Interviewer: How does the starting design, a 91-residue minibinder, sit on its target, a TIR domain-containing protein from a flowering plant?

Target: MQHRNLTRIMKLQQQHLILNGHRNHQTGALALVADHCDVFINHRGVDTKRNMASLLYHHLSLLNVRSFLDMNTLKPGDCLSERIQNAIRDCKVGIAVFSPNYGSSYYCLLELALMMEMKKKIIPVFFDVMPSEIHVNPRQMHCTSGEIQRFHRALEEAKMAVGLVFNSLKGNWSDVLTTTSDIVMKRLTEIDGK

Starting binder: MKKIKDLEEIELRQEIQKILDKVYERLNEEKGGNLFMMLIYSGIEYEYKVRKPGDEEEISYSSSELVEKYATEEEKKLYEKLLKRLEEKRR

Predicted complex (target, then binder):
Amino acid sequence: MQHRNLTRIMKLQQQHLILNGHRNHQTGALALVADHCDVFINHRGVDTKRNMASLLYHHLSLLNVRSFLDMNTLKPGDCLSERIQNAIRDCKVGIAVFSPNYGSSYYCLLELALMMEMKKKIIPVFFDVMPSEIHVNPRQMHCTSGEIQRFHRALEEAKMAVGLVFNSLKGNWSDVLTTTSDIVMKRLTEIDGK
Amino acid sequence: MKKIKDLEEIELRQEIQKILDKVYERLNEEKGGNLFMMLIYSGIEYEYKVRKPGDEEEISYSSSELVEKYATEEEKKLYEKLLKRLEEKRR
């Protein structure tokens, strides 16, 4: 009998958390209401918001994969929202969409560093850049020397994962979306099969 | 340029990556354009899996194979020194 009472209490606590999460999401961005996502899409919005990142988000949704896409409107100096931090903590896989302006974005690099520090599986997608062209650009950010080192380590470590290189003008969009999703599904299967 | 012996692991990988990007760009140009590429890191080298858009056939190269085929003599010598040093630091 006490087992059933505990289960009932845990269900009520879960319903309370869902209601609080839903209420918070209604005041925020277009991101899904989720204390729980499988995939975090890390990207530089000015480069990829209207193309690669949104296409990945919708393609994963068609495969019934819960993903988080931050429709970021934050200004320099703003802190990451609790929603973003929770999504990073809860994700199993991160997709890092490296793009021409990625290394100048404090928030992209901070999100990447958090995911790498939490040992998330990262899938790098080099969008209109080669791997050697992505750097931390400290002149376009207001970072401490410690933050620069943190971001540099995270960026270089993420580049060592299985990744893709894509040219948006000449490449086949179906190929990059399908291959990225296949890698995501393989990583999720590996994590869930444990 | 720092001496190779004084480079940290991250710096060694950055110098190697600069060479690999150049040799890949030469492969891609030789093959007529915008190859689809997947990179697989194996602890020391990359495996490059490439195909033309729309093709089902995929060709795999090791990073050392690409360097042998497409690097200049100066790039080959530098690559070998960098790779040897990277292997030493990872022991």
């Amino acid at each position: 009998m006490q087992h059933r009472n505990l289960t009932r209490i845990m269900k009520l606590q879960q319903q309370h958390l869902i209601l609080n999460g839903h209420r918070n999401h209604q005041t925020g961005a277009l991101a899904l209401v989720a204390d729980h996502c499988d995939v975090f899409i890390n990207h530089r919005g000015v480069d990829t918001k209207r193309n690669m990142a949104s296409l990945l988000y919708h393609h994963l949704s068609l495969l019934n994969v819960r993903s988080f896409l931050d429709m970021n409107t934050l200004k320099p100096g703003d802190c990451l929202s609790e929603r973003i931090q929770n999504a990073i903590r809860d994700c199993k896989v991160g997709i890092a969409v490296f793009s021409p302006n990625y290394g100048s974005s404090y928030y992209c690099l901070l999100e990447l560093a958090l995911m790498m520090e939490m040992k998330k599986k990262i899938i790098p997608v080099f969008f209109d850049v080669m791997p050697s062209e992505i750097h931390v650009n400290p002149r376009q950010m207001h970072c401490t020397s410690g933050e620069i080192q943190r971001f540099h380590r995270a960026l270089e470590e993420a580049k060592m994962a299985v990744g893709l290189v894509f040219n948006s003008l000449k490449g086949n969009w179906s190929d990059v979306l399908t291959t990225t999703s296949d890698i995501v599904m393989k990583r999720l299967t590996e994590i869930d099969g444990k | 340029m720092k001496k190779i012996k004084d480079l940290e692991e991250i710096e060694l990988r950055q110098e190697i990556q600069k060479i690999l990007d150049k040799v890949y760009e030469r492969l891609n140009e030789e093959k007529g354009g915008n190859l689809f590429m997947m990179l697989i890191y194996s602890g020391i080298e990359y495996e490059y899996k490439v195909r033309k858009p729309g093709d089902e056939e995929e060709i795999s190269y090791s990073s050392s194979e690409l360097v042998e085929k497409y690097a200049t003599e100066e790039e080959k010598k530098l690559y070998e020194k960098l790779l040897k040093r990277l292997e030493e630091k990872r022991r």

Designer: The binder's first strand pairs with the target's G163 and V165, while its first helix lies against M130 to S132, H152, E156 and M160. Structures and binding changes here are all computed, with nothing measured in the lab.

Interviewer: Does L39I/R51H leave predicted binding better or worse?

Designer: Worse. I39 keeps leucine's backbone hydrogen bond to the target's G163 and its contact with V165. On the second strand, H51 loses arginine's salt bridge to the target's D175, probably being too short and mostly uncharged. The starting design remains the parent sequence.

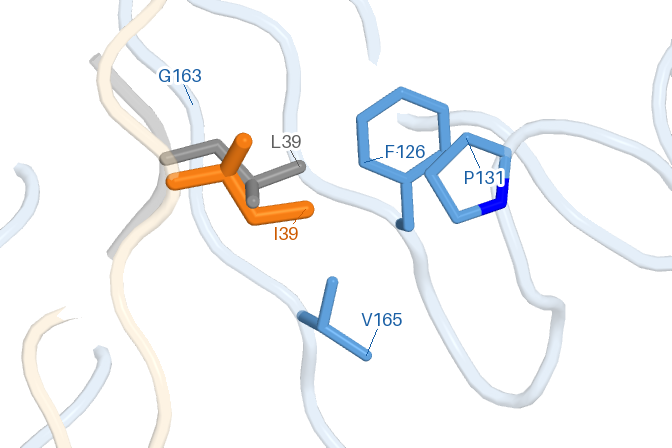
L39I beside the target's G163 and V165, with the old side chain gray, the new one orange and target residues blue. Each close-up shows one of several predicted models, with close polar atoms joined by dashes; a bond that most other predictions lack is treated as absent in the text.

Interviewer: What is the expected affinity change for F36L/M38Y/I40E?

Designer: A decrease. Along the first strand, L36 keeps phenylalanine's partners and E40 still meets the target's V162. Y38 leaves V162 for T179 and I183, so its ring may fit awkwardly, though no substitution is isolated.

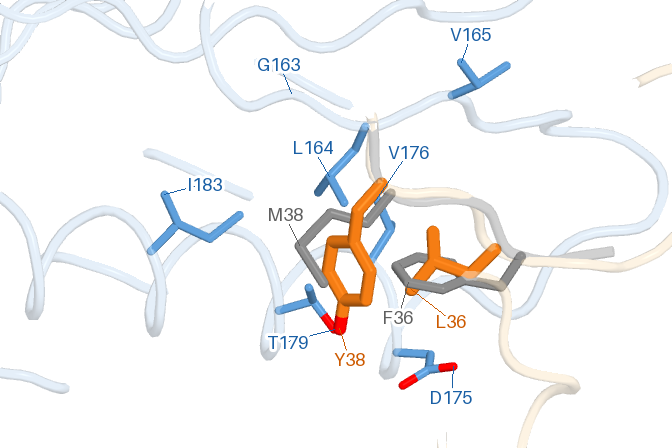
F36L and M38Y with the target's L164, D175, V176, T179 and I183.

Interviewer: Is I10F/L39A predicted to be a stronger or weaker binder?

Designer: Much weaker, and the binder shifts. F10, in the helix, keeps the target's H152 but loses E156. A39 loses both the G163 hydrogen bond and the V165 contact, suggesting that a larger side chain helps seat the strand.

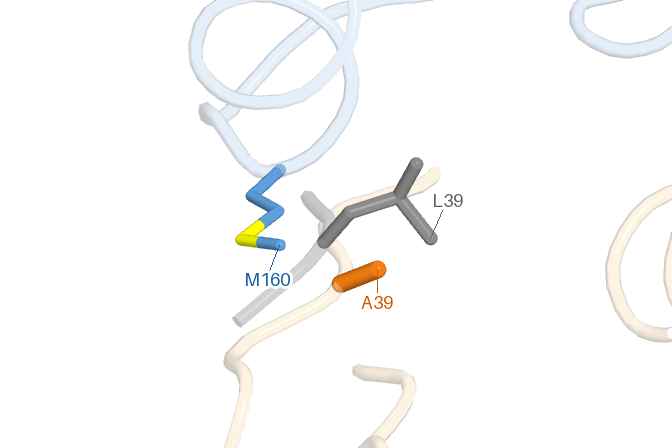
L39A near the target's M160, with the old binder laid onto the new pose.

Interviewer: Should Q14N/Y41I go into affinity maturation?

Designer: No; predicted binding falls sharply. The shorter N14 gives up glutamine's hydrogen bond and packing with the target's E156, bonding to K159 instead. I41 still touches the target's M160, but without tyrosine's broad ring.

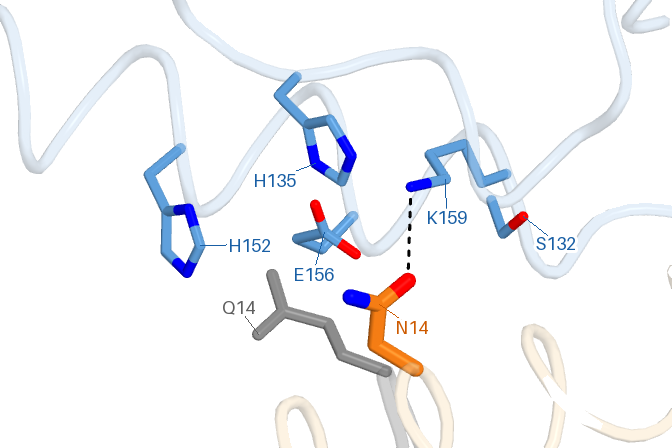
Q14N with the target's H152, E156 and K159.

Interviewer: Is D21V/M38N modelled as binding better or worse?

Designer: Far worse, with no reliable placement on the target. Valine cannot reproduce D21's side-chain hydrogen bonding to the target's S132, and asparagine is a polar replacement where M38 meets the hydrophobic V162 and L164. Either could be responsible.

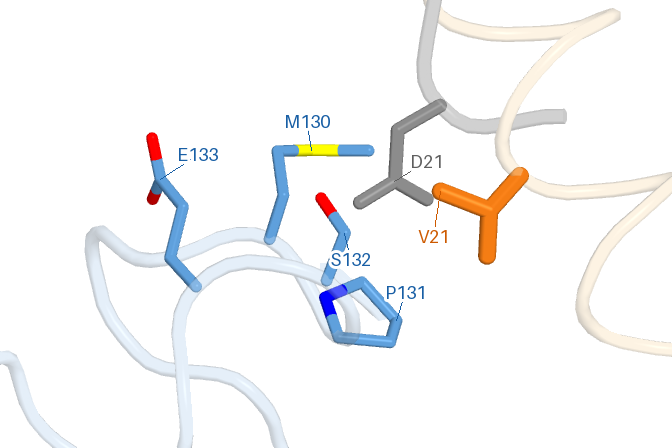
D21V with the target's M130 to E133.

Interviewer: How should affinity change with Y24E/I40N?

Designer: A large decrease is expected, and the binding arrangement is uncertain. In the parent sequence, the helix's Y24 rests on the target's M130, and I40 on V162. Swapping a ring for a charge beside methionine plausibly hurts, but I40N comes with it.

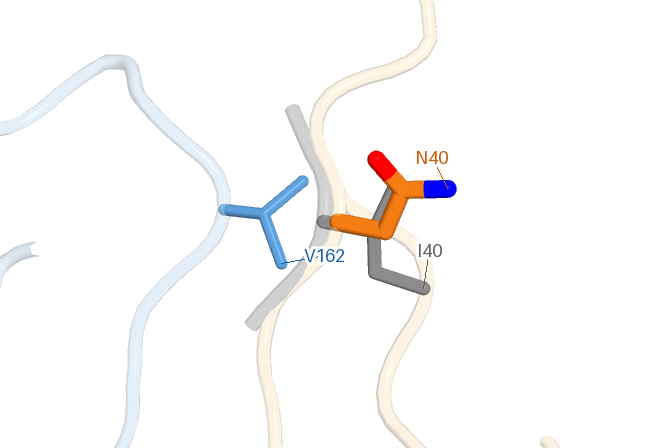
I40N near the target's V162, with the variant laid onto the earlier pose.

Interviewer: Does I10L/Y46H look stronger or weaker in the predictions?

Designer: Weaker. L10 keeps the target's E156 but loses H152. On the second strand, H46 makes no lasting contact, apparently lacking the reach that lets tyrosine bond to the backbone of the target's K159.

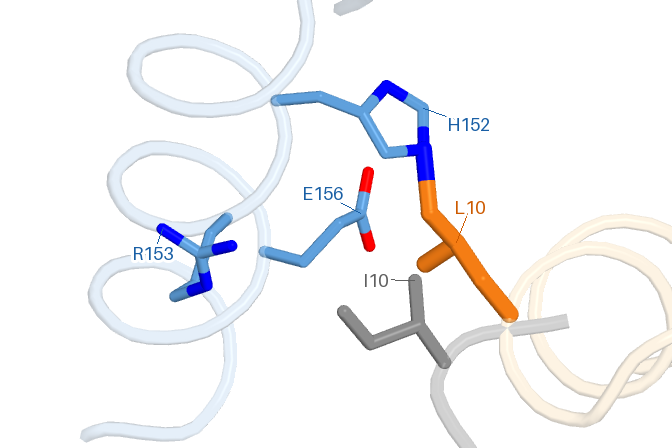
I10L with the target's H152, R153 and E156.

Interviewer: Is D21T/M37I/R51L worth carrying forward?

Designer: No; predicted binding drops steeply, and the binder finds no convincing position. The variant removes the charged groups that bond to the target's S132 and D175, and changes the strand residue paired with V165. Their separate effects are unknown.

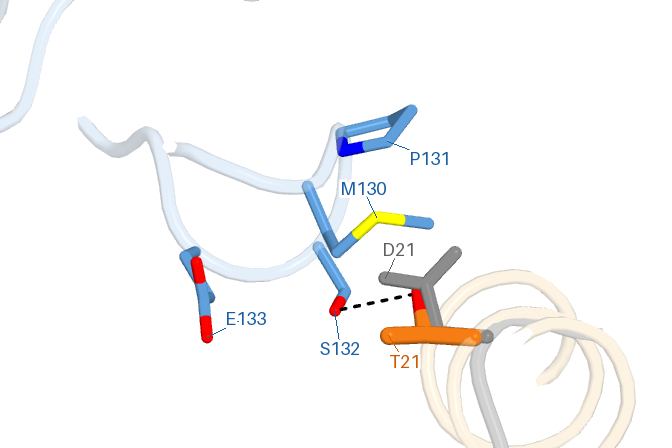
D21T with the target's M130 to E133.

Interviewer: Is predicted binding better or worse with K18Q/Y41L?

Designer: Worse. Helix position 18 only grazes the target's S132 either way. L41 retains M160, while the binder's Y46 loses its hydrogen bond. Both aliphatic replacements for Y41 appear in losing variants, hinting that the ring matters.

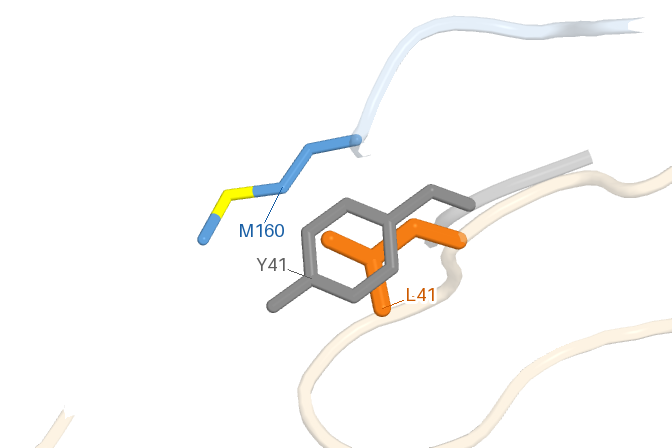
Y41L with the target's M160.

Interviewer: What affinity change is expected from E25L/F36L?

Designer: An increase, making this the new parent sequence. Where the helix's E25 hardly reaches the target's M130, L25 settles against it, a sensible hydrophobic match. L36 keeps D175, V176 and T179 but loses L164. The binder's M38 gains I183 and R51 bonds to T179, although Y46's bond disappears. The substitutions share the credit.

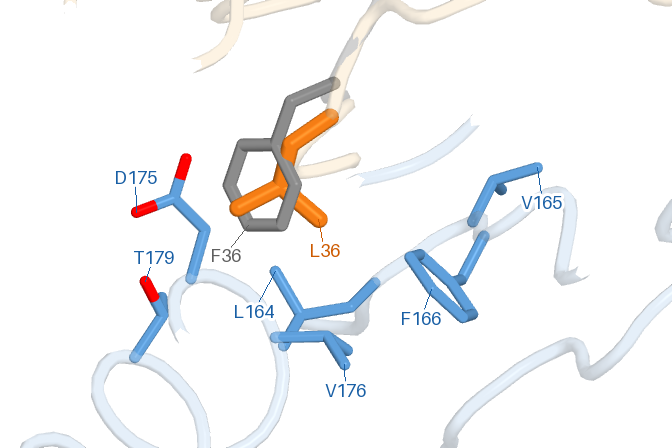
F36L with the target's L164, D175, V176 and T179.

Interviewer: Is M38Y/I40E a stronger or weaker binder than this parent sequence, as modelled?

Designer: Weaker. Of methionine's three target partners, V162, L164 and I183, Y38 keeps only L164. E40 still touches V162. A flexible chain may follow this surface better than a rigid ring.

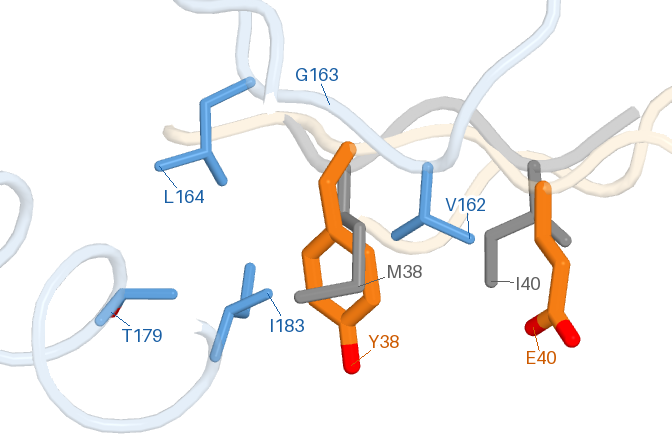
M38Y and I40E with the target's V162, L164 and I183.

Interviewer: Should Q14L/L25R/M38F advance?

Designer: No; it is predicted to undermine binding badly. L14 trades the hydrogen bond with the target's E156 for contact with S132. F38 keeps L164 and reaches T179, but loses V162 and I183. R25 holds M130 and adds a salt bridge to E133, evidently without rescuing the variant.

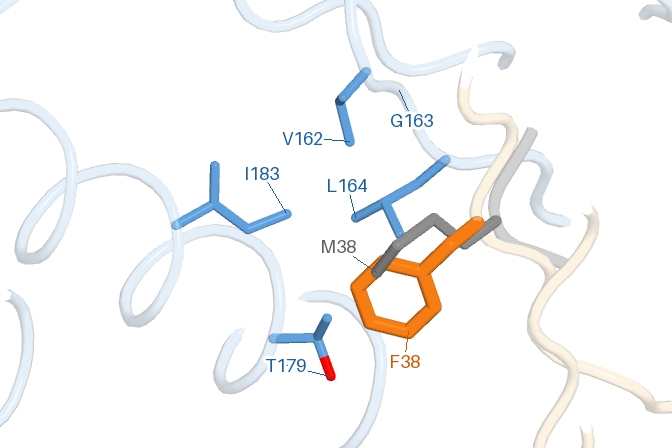
M38F with the target's V162, L164, T179 and I183.

Interviewer: Does D21N/M37F/P53N make computed binding better or worse?

Designer: Far worse, with no dependable bound structure. N21 removes the charge beside the target's S132, F37 adds bulk at V165, and N53 replaces a loop proline touching N172. Every variant altering D21 has lost its placement, though always alongside other substitutions.

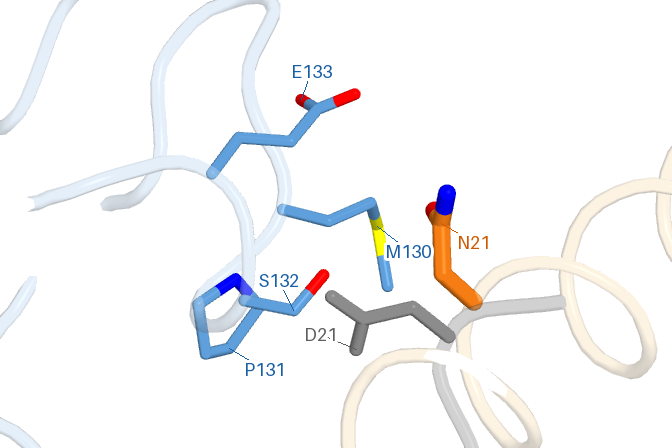
D21N with the target's M130 to E133.

Interviewer: Which way is affinity expected to move with G33P/M38Y?

Designer: Down. Loop position 33 only skims the target before and after. Y38 gives up methionine's packing and merely brushes the target's V162 and G163, while the binder's L36 loses D175 and V176. Again, a ring at 38 seems unsuitable.

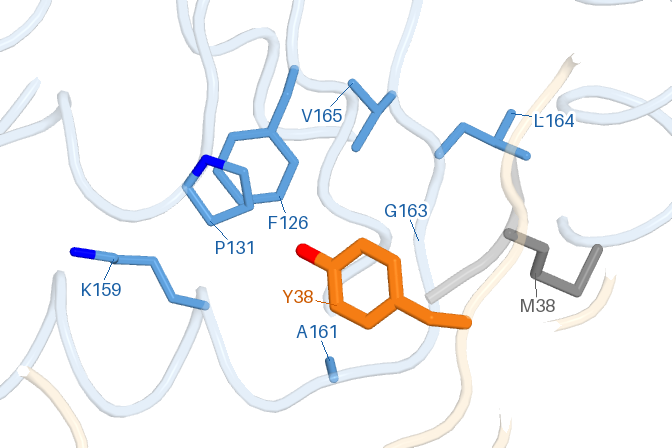
M38Y with the target's G163, L164 and V165.

Interviewer: Is N34G/M37I/I40E predicted to bind more strongly or more weakly?

Designer: More strongly, so all three are kept. In the loop, G34 largely lets go of the target's K170. I37 preserves the backbone bond and packing with V165, and E40 still meets V162. The binder's L36 gains L164 and F166, and L39 gains V165. Glycine's flexibility and isoleucine's preference for strands may help the strand settle. I40E's presence here also points to M38Y as the problem in the variants combining them.

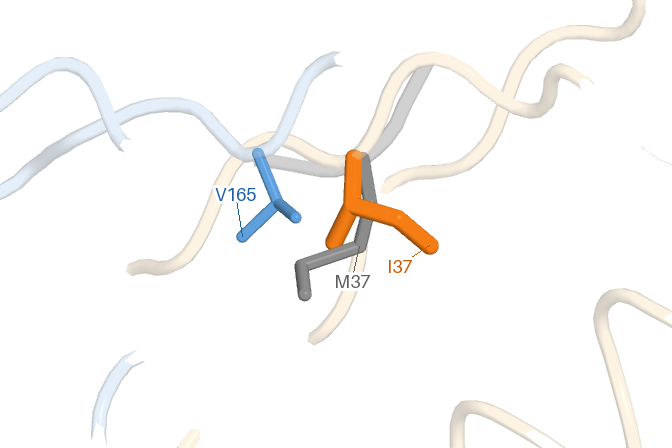
M37I with the target's V165.

Interviewer: Which design comes out best overall?

Designer: That last variant, carrying E25L/N34G/F36L/M37I/I40E. It has a confidently modelled interface and better predicted binding than the start.

Final binder: MKKIKDLEEIELRQEIQKILDKVYLRLNEEKGGGLLIMLEYSGIEYEYKVRKPGDEEEISYSSSELVEKYATEEEKKLYEKLLKRLEEKRR

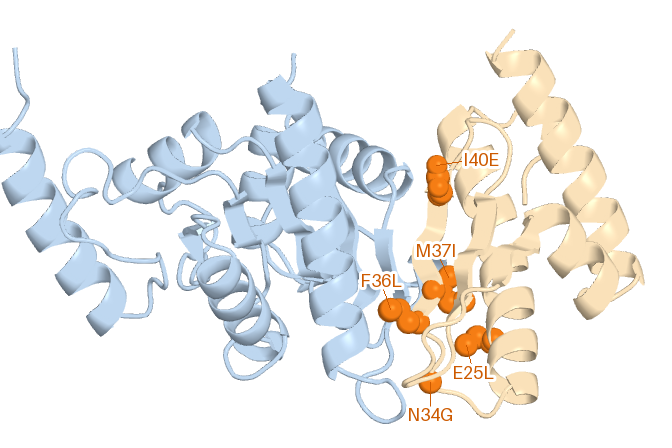
The final complex, with the target pale blue, the binder pale orange and side chains differing from the start as orange spheres.

Interviewer: What does this target want from a binder?

Designer: The predictions favor a strand paired with the target's G163 and V165, carrying medium-sized hydrophobic side chains: L36, I37, L39 and a flexible M38 across V162, L164 and I183. Binder position 40 tolerates glutamate.

On the helix, they favor I10 against the target's H152, Q14 bonding to E156, D21 bonding to S132, and hydrophobic residues at 24 and 25 near M130. Elsewhere, they support keeping Y41 against the target's M160 and R51 paired with D175.

They argue against rings or asparagine at binder position 38, alanine at 39, and replacing Q14, D21 or R51. Every variant combines substitutions, so each single-position preference remains an inference.